Interviewer: The target is a GP-PDE domain-containing protein from an Actinomycetes bacterium, with this sequence: MLDWRAPVLENARKASELGLQAIHPHFLTVDQAVMDQAHAWGLAVNVWTVNKAEDINSMLDMGADTIITDDPALGLQELAKRS

The starting binder is this nanobody: QVQLVESGGGLVQAGGSLRLSCAASGRTSSLLLMGWFRQAQGKEREFVATINLSRGTLYYTNSVKGRFTISRDDATNTVYLQMNSLKPEDTAIYYCAALEPHDYMSYDDPGDYNYWGQGTQVTVSS

Predicted structure:
Amino acid sequence: MLDWRAPVLENARKASELGLQAIHPHFLTVDQAVMDQAHAWGLAVNVWTVNKAEDINSMLDMGADTIITDDPALGLQELAKRS
Amino acid sequence: QVQLVESGGGLVQAGGSLRLSCAASGRTSSLLLMGWFRQAQGKEREFVATINLSRGTLYYTNSVKGRFTISRDDATNTVYLQMNSLKPEDTAIYYCAALEPHDYMSYDDPGDYNYWGQGTQVTVSS
């Protein structure tokens, strides 16, 4: 297990213990294991800042709840392709 | 607390291939990204390729897509750059770089990478 995952999971655990509804991690620090664990703790995962189509689609494929982006038109375009 | 050592540079004819290696030592478990930047004479250091060490996601600058392949050997903490179909415009010093996660990081911004090798020269003759 890489050390970098531990801070994201610790923040998620703390958020769950505090009764928060979401975490907002940087998209580069999220993999399927982090996504699954956060969801198992009842947390939404809102990733930032995702500005390229391939990264938007990767986060959506993993189950990200919200994509925070500087290019909302691109985000909507990529979402439309998936419906 | 991470050291990066590049090898594999040299002189090659256009159309040829080279494979660069970057061996990481020290506290490598803290690294999120490992990759390559290059700097041609008189130009700024530019992004070439990087790999997300957790997901295995590969990122490339557009001018090398289809020609360069980044890969890693998990057992040896080594990242490789296979450079095929080399062009004279690929001539540069190639730097290995590694990134520990932090706020406001970008995979293609050299300013966000924490650790750097000393560089290896790649020269592509016509």
């Amino acid at each position: 297990m890489l050390d970098w995952r531990a801070p994201v999971l610790e923040n998620a655990r703390k958020a769950s213990e505090l009764g928060l509804q979401a975490i907002h991690p940087h998209f580069l620090t999220v993999d399927q294991a982090v996504m699954d664990q956060a969801h198992a703790w009842g947390l939404a995962v809102n990733v930032w800042t995702v500005n390229k189509a391939e990264d938007i689609n990767s986060m959506l494929d993993m189950g990200a709840d919200t994509i925070i982006t500087d290019d909302p038109a691109l985000g909507l375009q990529e979402l439309a392709k998936r419906s | 607390q991470v050291q990066l050592v590049e090898s594999g540079g040299g002189l090659v004819q256009a159309g040829g291939s080279l494979r660069l290696s970057c061996a990481a030592s020290g506290r490598t478990s803290s690294l999120l990204l490992m990759g390559w930047f290059r700097q041609a004479q008189g130009k700024e250091r530019e992004f070439v390729a990087t790999i997300n060490l957790s997901r295995g996601t590969l990122y490339y600058t557009n001018s090398v897509k289809g020609r360069f392949t980044i890969s890693r050997d998990d057992a040896t903490n080594t990242v490789y750059l296979q450079m095929n179909s080399l062009k004279p415009e690929d001539t540069a010093i190639y730097y290995c770089a590694a990134l520990e996660p932090h706020d406001y990081m970008s995979y293609d911004d050299p300013g966000d990478y924490n650790y750097w090798g000393q560089g290896t020269q790649v020269t592509v003759s016509s």

Designer: All structures here are computer models, and all binding outcomes are predicted from them rather than measured.

Interviewer: Numbering sequentially along each chain, the first round changes the binder's proline 101 to threonine. Is that likely to reinforce the interaction?

Designer: No, it likely undermines it. Removing proline's ring may loosen the CDR3 loop, but neither version has a reliable pose, so contacts cannot explain the result.

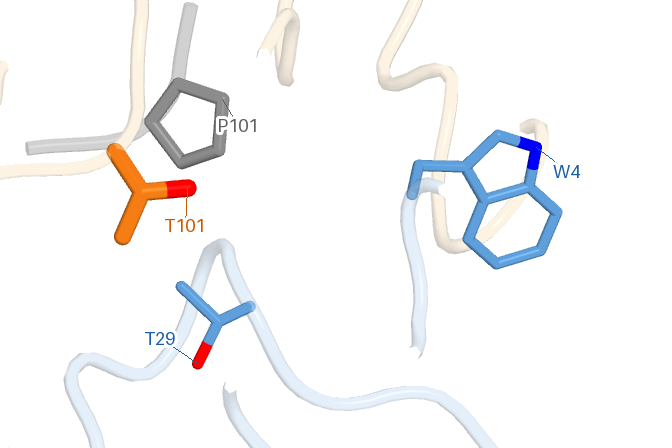
Proline 101 to threonine, with the old side chain gray, the new one orange, and target Trp4 and Thr29 blue. Throughout, dashed lines are the polar contacts of just the one model drawn; the text counts only contacts that most of the models share.

Interviewer: Would methionine 105 to leucine, also in CDR3, be worth keeping?

Designer: No, predicted binding declines. A flexible side chain becomes a branched one, but with the binder's placement uncertain, the cause is unclear.

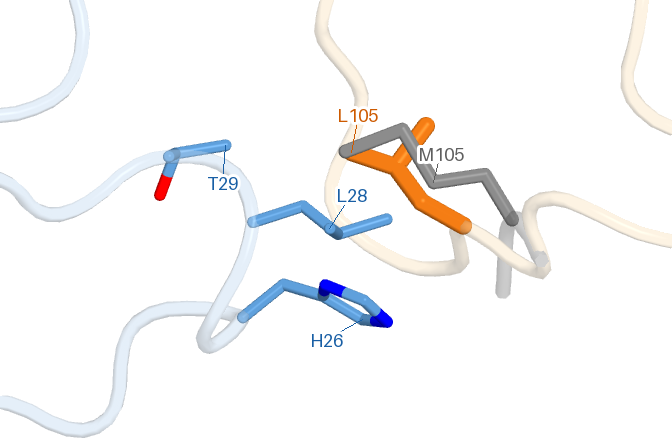
Methionine 105 to leucine, with target His26, Leu28 and Thr29.

Interviewer: Does changing methionine 105 to tyrosine leave less affinity than the parent sequence has?

Designer: Yes, less is expected. The aromatic ring brings no settled pose either, and methionine stays.

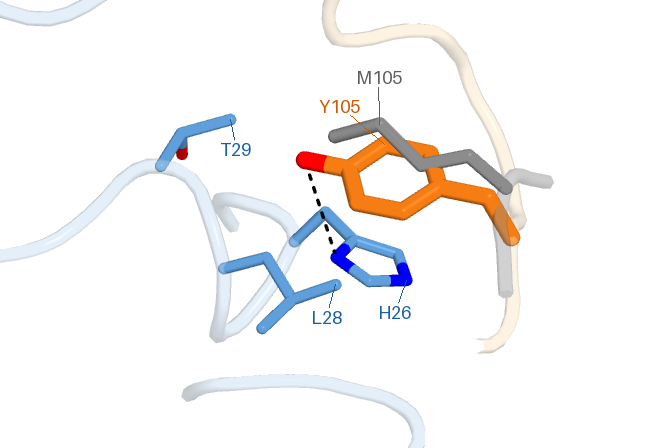
Methionine 105 to tyrosine, with target His26, Leu28 and Thr29.

Interviewer: What's the verdict on serine 29 to glycine, in CDR1?

Designer: Indifferent, with no real change in predicted binding. The more flexible glycine only grazes target Leu2, Asp3 and Trp4, and it isn't carried forward.

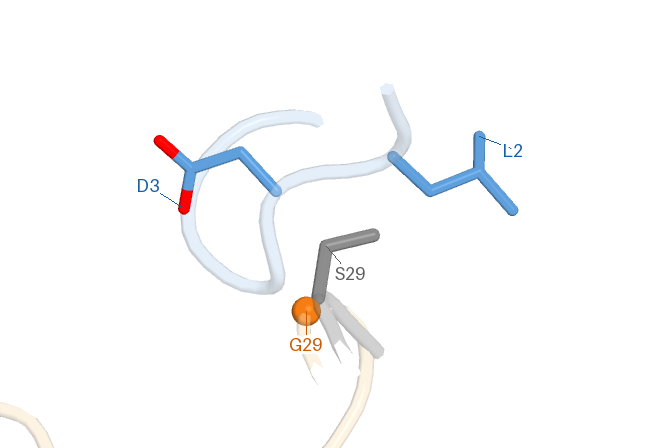
Serine 29 to glycine, with target Leu2 and Asp3.

Interviewer: Is binding preserved, improved or reduced by serine 30 to asparagine, next door?

Designer: Preserved, by prediction. One polar side chain replaces another, neither version docks convincingly, and the parent sequence stands.

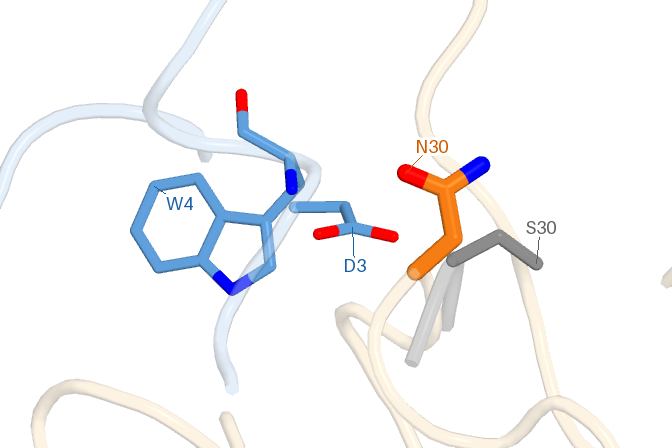
Serine 30 to asparagine, with target Asp3 and Trp4.

Interviewer: Is leucine 33 to phenylalanine, also in CDR1, likely to reinforce the interaction?

Designer: No, it likely weakens it. The ring adds bulk, but there is no dependable pose to show what it meets.

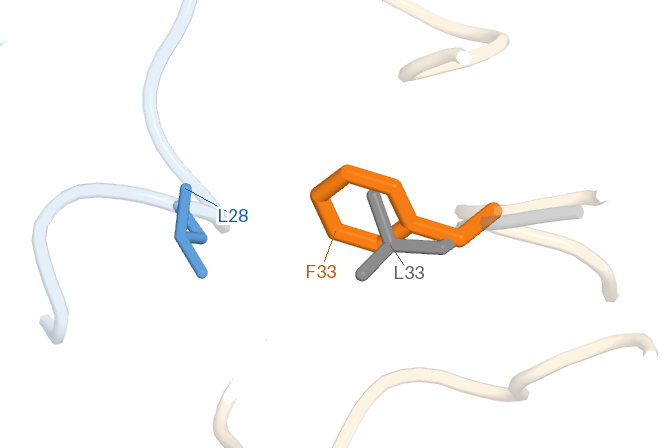
Leucine 33 to phenylalanine, with target Leu28.

Interviewer: Would arginine 55 to isoleucine, in CDR2, be worth adopting?

Designer: Yes, predicted binding improves greatly. The binder now has a defined pose, with its Ile55 resting against target Arg5, Thr29, Val30 and Asp31. A compact hydrophobic side chain plausibly suits the valine and the carbon portions of its neighbors, while arginine would bring a positive charge near target Arg5. This variant becomes the parent sequence.

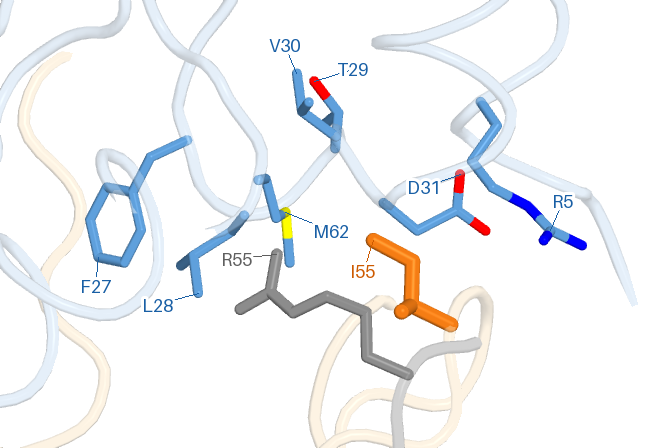
Arginine 55 to isoleucine, with target residues including Arg5, Thr29, Val30 and Asp31.

Interviewer: Does changing leucine 31 to isoleucine, in CDR1, leave less affinity than that new parent has?

Designer: Yes, it is predicted to retain less. Both side chains only brush target Met1 and Trp4. Elsewhere, binder Ser54 gains packing against target Trp4, but binder Ser30 loses its backbone hydrogen bond to that residue. Branching closer to the backbone may shift the loop.

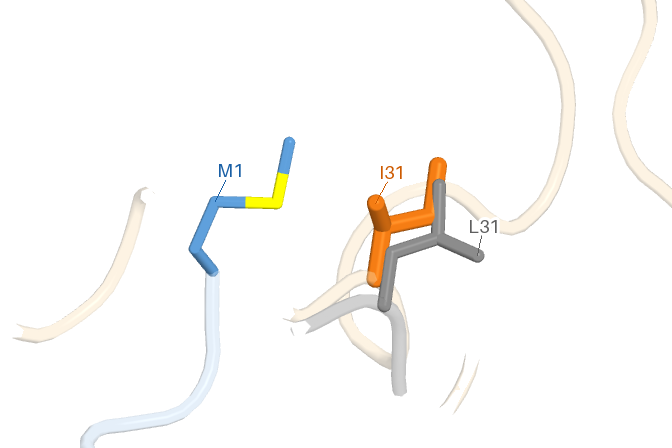
Leucine 31 to isoleucine, with target Met1.

Interviewer: What's the verdict on serine 29 to asparagine together with tyrosine 107 to phenylalanine, in CDR3?

Designer: Unfavorable, with much weaker predicted binding. In the parent, binder Ser29 hydrogen-bonds backbone to backbone with target Leu2, while binder Tyr107 lies against target Phe27, Lys52 and Asp55 and hydrogen-bonds to that aspartate. The variant has no reliable pose. Losing tyrosine's hydroxyl could matter, but this round doesn't separate the mutations.

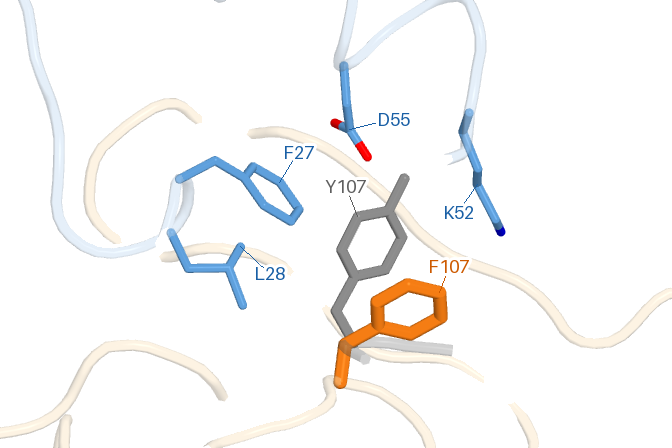
Tyrosine 107 to phenylalanine, with target Phe27, Leu28, Lys52 and Asp55.

Interviewer: Is binding preserved, improved or reduced by serine 30 to proline?

Designer: Sharply reduced, in the prediction. Proline sits against target Leu2 and Trp4, and binder Ser54 also gains contact with Trp4. However, the backbone hydrogen bonds from binder position 30 to target Trp4 and from binder Ser29 to target Leu2 disappear. Proline lacks an amide hydrogen and constrains the backbone, and the added packing apparently cannot compensate.

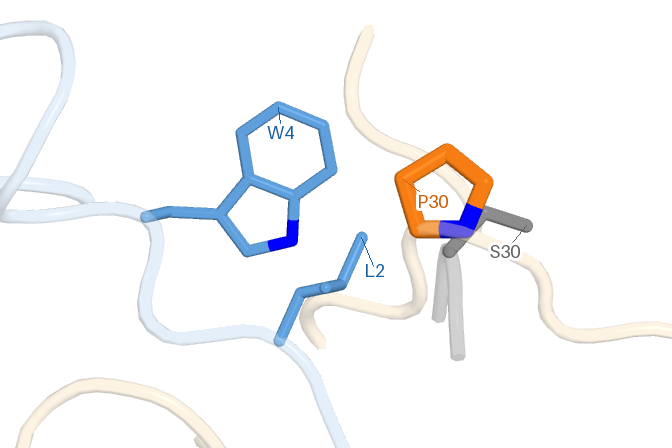
Serine 30 to proline, with target Leu2 and Trp4.

Interviewer: With binder Ile55 in place, is methionine 105 to leucine likely to reinforce the interaction?

Designer: No, it likely undermines it severely. Methionine nestles against target His26 and Leu28, and its backbone hydrogen-bonds to that histidine. With leucine, the pose becomes uncertain. This spot may need a slender, flexible chain, which would also fit the earlier tyrosine result.

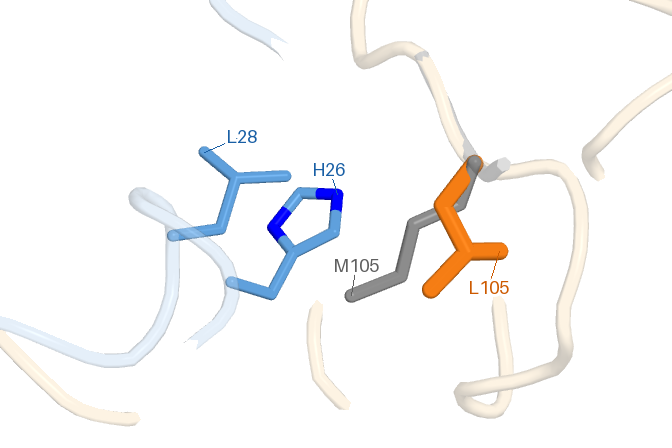
Methionine 105 to leucine, laid onto the earlier design's pose, with target His26 and Leu28.

Interviewer: Would serine 29 to asparagine be worth keeping if paired with tyrosine 104 to serine, in CDR3?

Designer: Yes, predicted binding improves, and both enter the parent sequence. Binder Asn29 keeps the backbone bond with target Leu2. Binder Tyr104 only skims target Trp48, and its replacement makes no lasting contact, while binder Tyr107 loses its packing against target Lys52. These contacts don't explain the gain, and neither mutation can take sole credit.

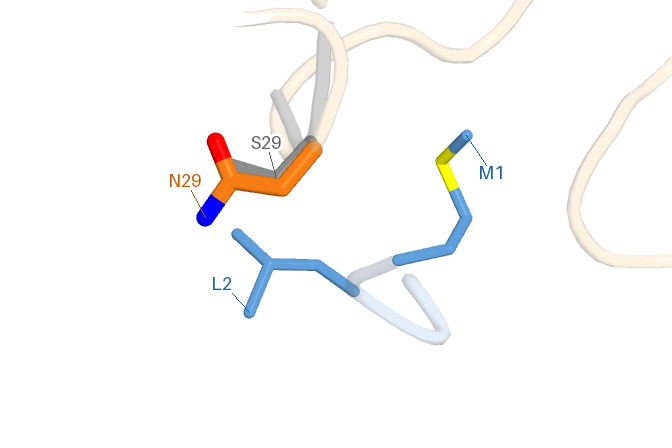
Serine 29 to asparagine, with target Met1 and Leu2.

Interviewer: Does changing threonine 28 to tyrosine, in CDR1, leave less affinity?

Designer: No, the variant is expected to hold more. Threonine hardly reaches target Met1, whereas tyrosine lies against it. The broad ring probably offers methionine a better nonpolar surface. Tyr28 joins the parent sequence.

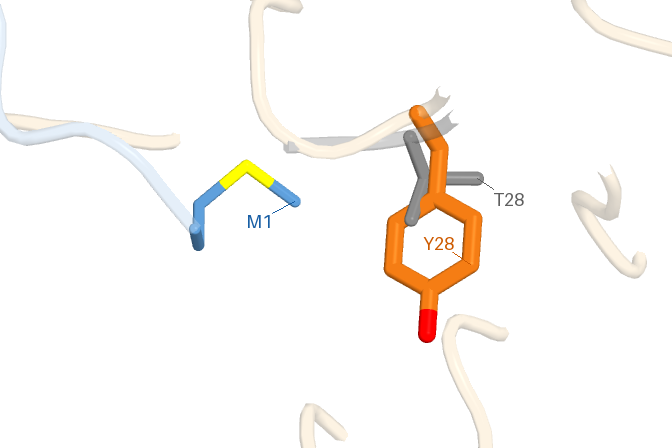
Threonine 28 to tyrosine, with target Met1.

Interviewer: What's the verdict on tyrosine 107 to asparagine plus aspartate 108 to isoleucine, both in CDR3?

Designer: Unfavorable, with far weaker modelled binding. Binder Tyr107 contacts target Phe27 and hydrogen-bonds to target Asp55, and binder Asp108 forms a salt bridge with target Lys52. The variant gives up both the ring and the negative charge, and it has no settled pose. Either loss could be responsible.

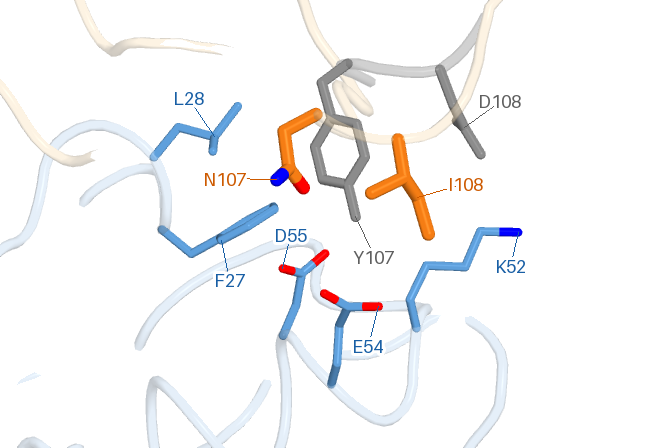
Tyrosine 107 to asparagine and aspartate 108 to isoleucine, with target Phe27, Leu28, Lys52, Glu54 and Asp55.

Interviewer: Is binding preserved, improved or reduced by serine 54 to glycine, in CDR2?

Designer: Greatly reduced, by prediction. Serine sits against target Asp3, hydrogen-bonds to the backbone of target Trp4, and bonds through its own backbone to target Arg5. Glycine merely brushes target Leu2, Trp4 and Arg5.

CDR1 changes too. Binder Asn29 switches its backbone bond from target Leu2 to Asp3, binder Tyr28 loses its packing with target Met1, and binder Ser30 loses its bond to target Trp4, although binder Leu32 gains contact with target Leu28. The serine seems to keep both loops aligned on the target.

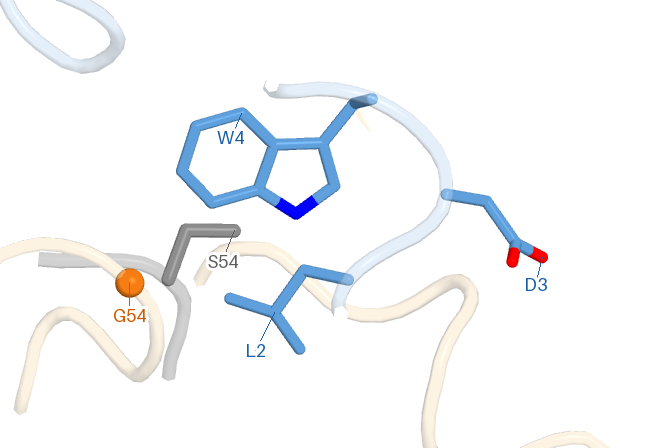
Serine 54 to glycine, with target Leu2, Asp3 and Trp4.

Interviewer: On the current parent, is serine 30 to asparagine likely to reinforce the interaction?

Designer: No, it likely leaves it as is. Asparagine keeps the backbone bond to target Trp4 and adds packing there, suggesting that the bond matters more than extra contact. Serine stays.

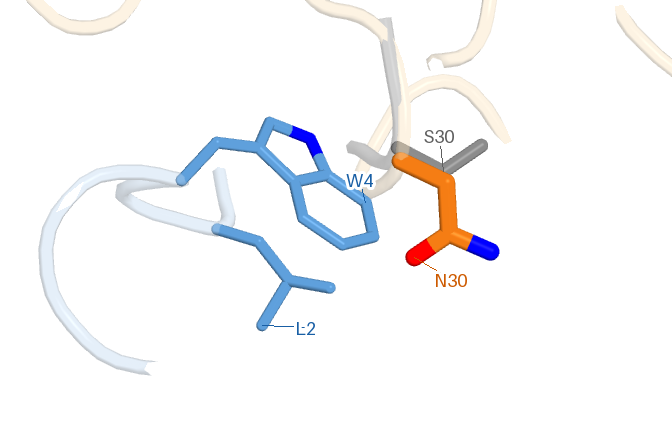
Serine 30 to asparagine, with target Leu2 and Trp4.

Interviewer: Would leucine 32 to methionine in CDR1, with aspartate 103 to asparagine in CDR3, be worth keeping?

Designer: Not especially, as predicted binding barely changes. Methionine keeps leucine's contact with target Trp4 and reaches target Leu28, which binder Tyr107 now meets as well. Binder position 103 only grazes target Trp48, charged or not. Neither mutation is kept.

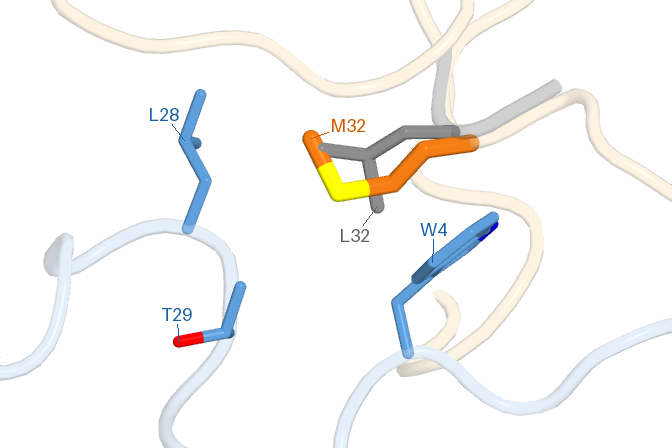
Leucine 32 to methionine, with target Trp4, Leu28 and Thr29.

Interviewer: Does combining serine 30 to phenylalanine with leucine 33 to isoleucine leave less affinity?

Designer: Yes, far less is predicted. Binder position 30 loses its backbone bond and only skims target Leu2 and Trp4, while position 33 remains in slight contact with target Leu28. Binder Ile55 also loses its packing with target Thr29, binder Tyr59 its packing with target Leu28, and the binder's framework Lys65 its salt bridge with target Glu54. That suggests a broad shift, which either mutation could cause.

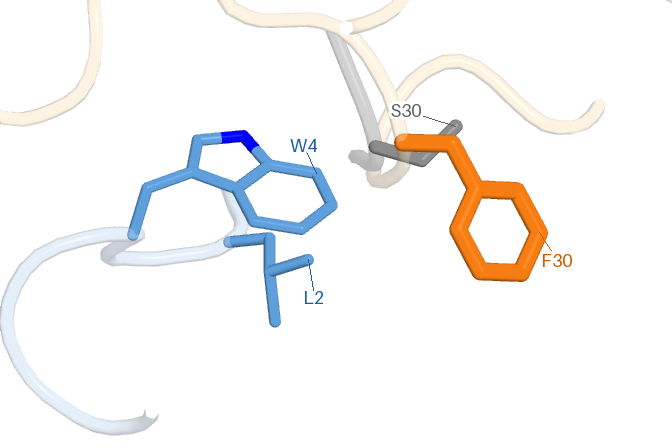
Serine 30 to phenylalanine, with target Leu2 and Trp4.

Interviewer: Which design comes out best overall?

Designer: The one carrying threonine 28 to tyrosine, serine 29 to asparagine, arginine 55 to isoleucine and tyrosine 104 to serine. It has a confidently modelled interface and is predicted to bind far better than the start. Its sequence is: QVQLVESGGGLVQAGGSLRLSCAASGRYNSLLLMGWFRQAQGKEREFVATINLSIGTLYYTNSVKGRFTISRDDATNTVYLQMNSLKPEDTAIYYCAALEPHDSMSYDDPGDYNYWGQGTQVTVSS

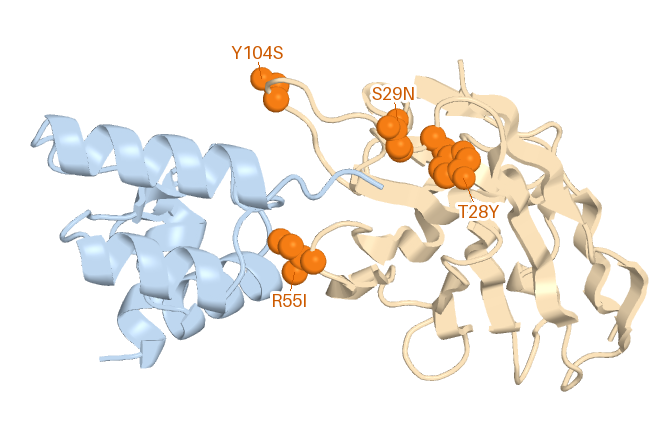
The whole final complex, with the target pale blue, the binder pale orange, and side chains that differ from the start as orange spheres.

Interviewer: What does this target want from a binder?

Designer: In CDR2, the predictions favor a compact hydrophobic side chain over arginine at position 55, facing target Arg5 and Thr29 through Asp31. Beside it, they favor serine at 54 to hydrogen-bond with the target's backbone. In CDR1, they favor an aromatic ring at 28 against target Met1, and small polar residues at 29 and 30 that preserve backbone bonds to target Leu2 and Trp4. In CDR3, they favor flexible methionine at 105 against target His26. They also favor keeping tyrosine at 107 for target Phe27 and Asp55, and aspartate at 108 for target Lys52, though that evidence comes from paired mutations.

They disfavor proline at binder position 30, isoleucine at 31, glycine at 54 and leucine at 105. On the starting sequence, they also disfavor phenylalanine at 33, threonine at 101 and tyrosine at 105. Along the target's first few residues, they consistently argue against gaining packing at the cost of backbone hydrogen bonds.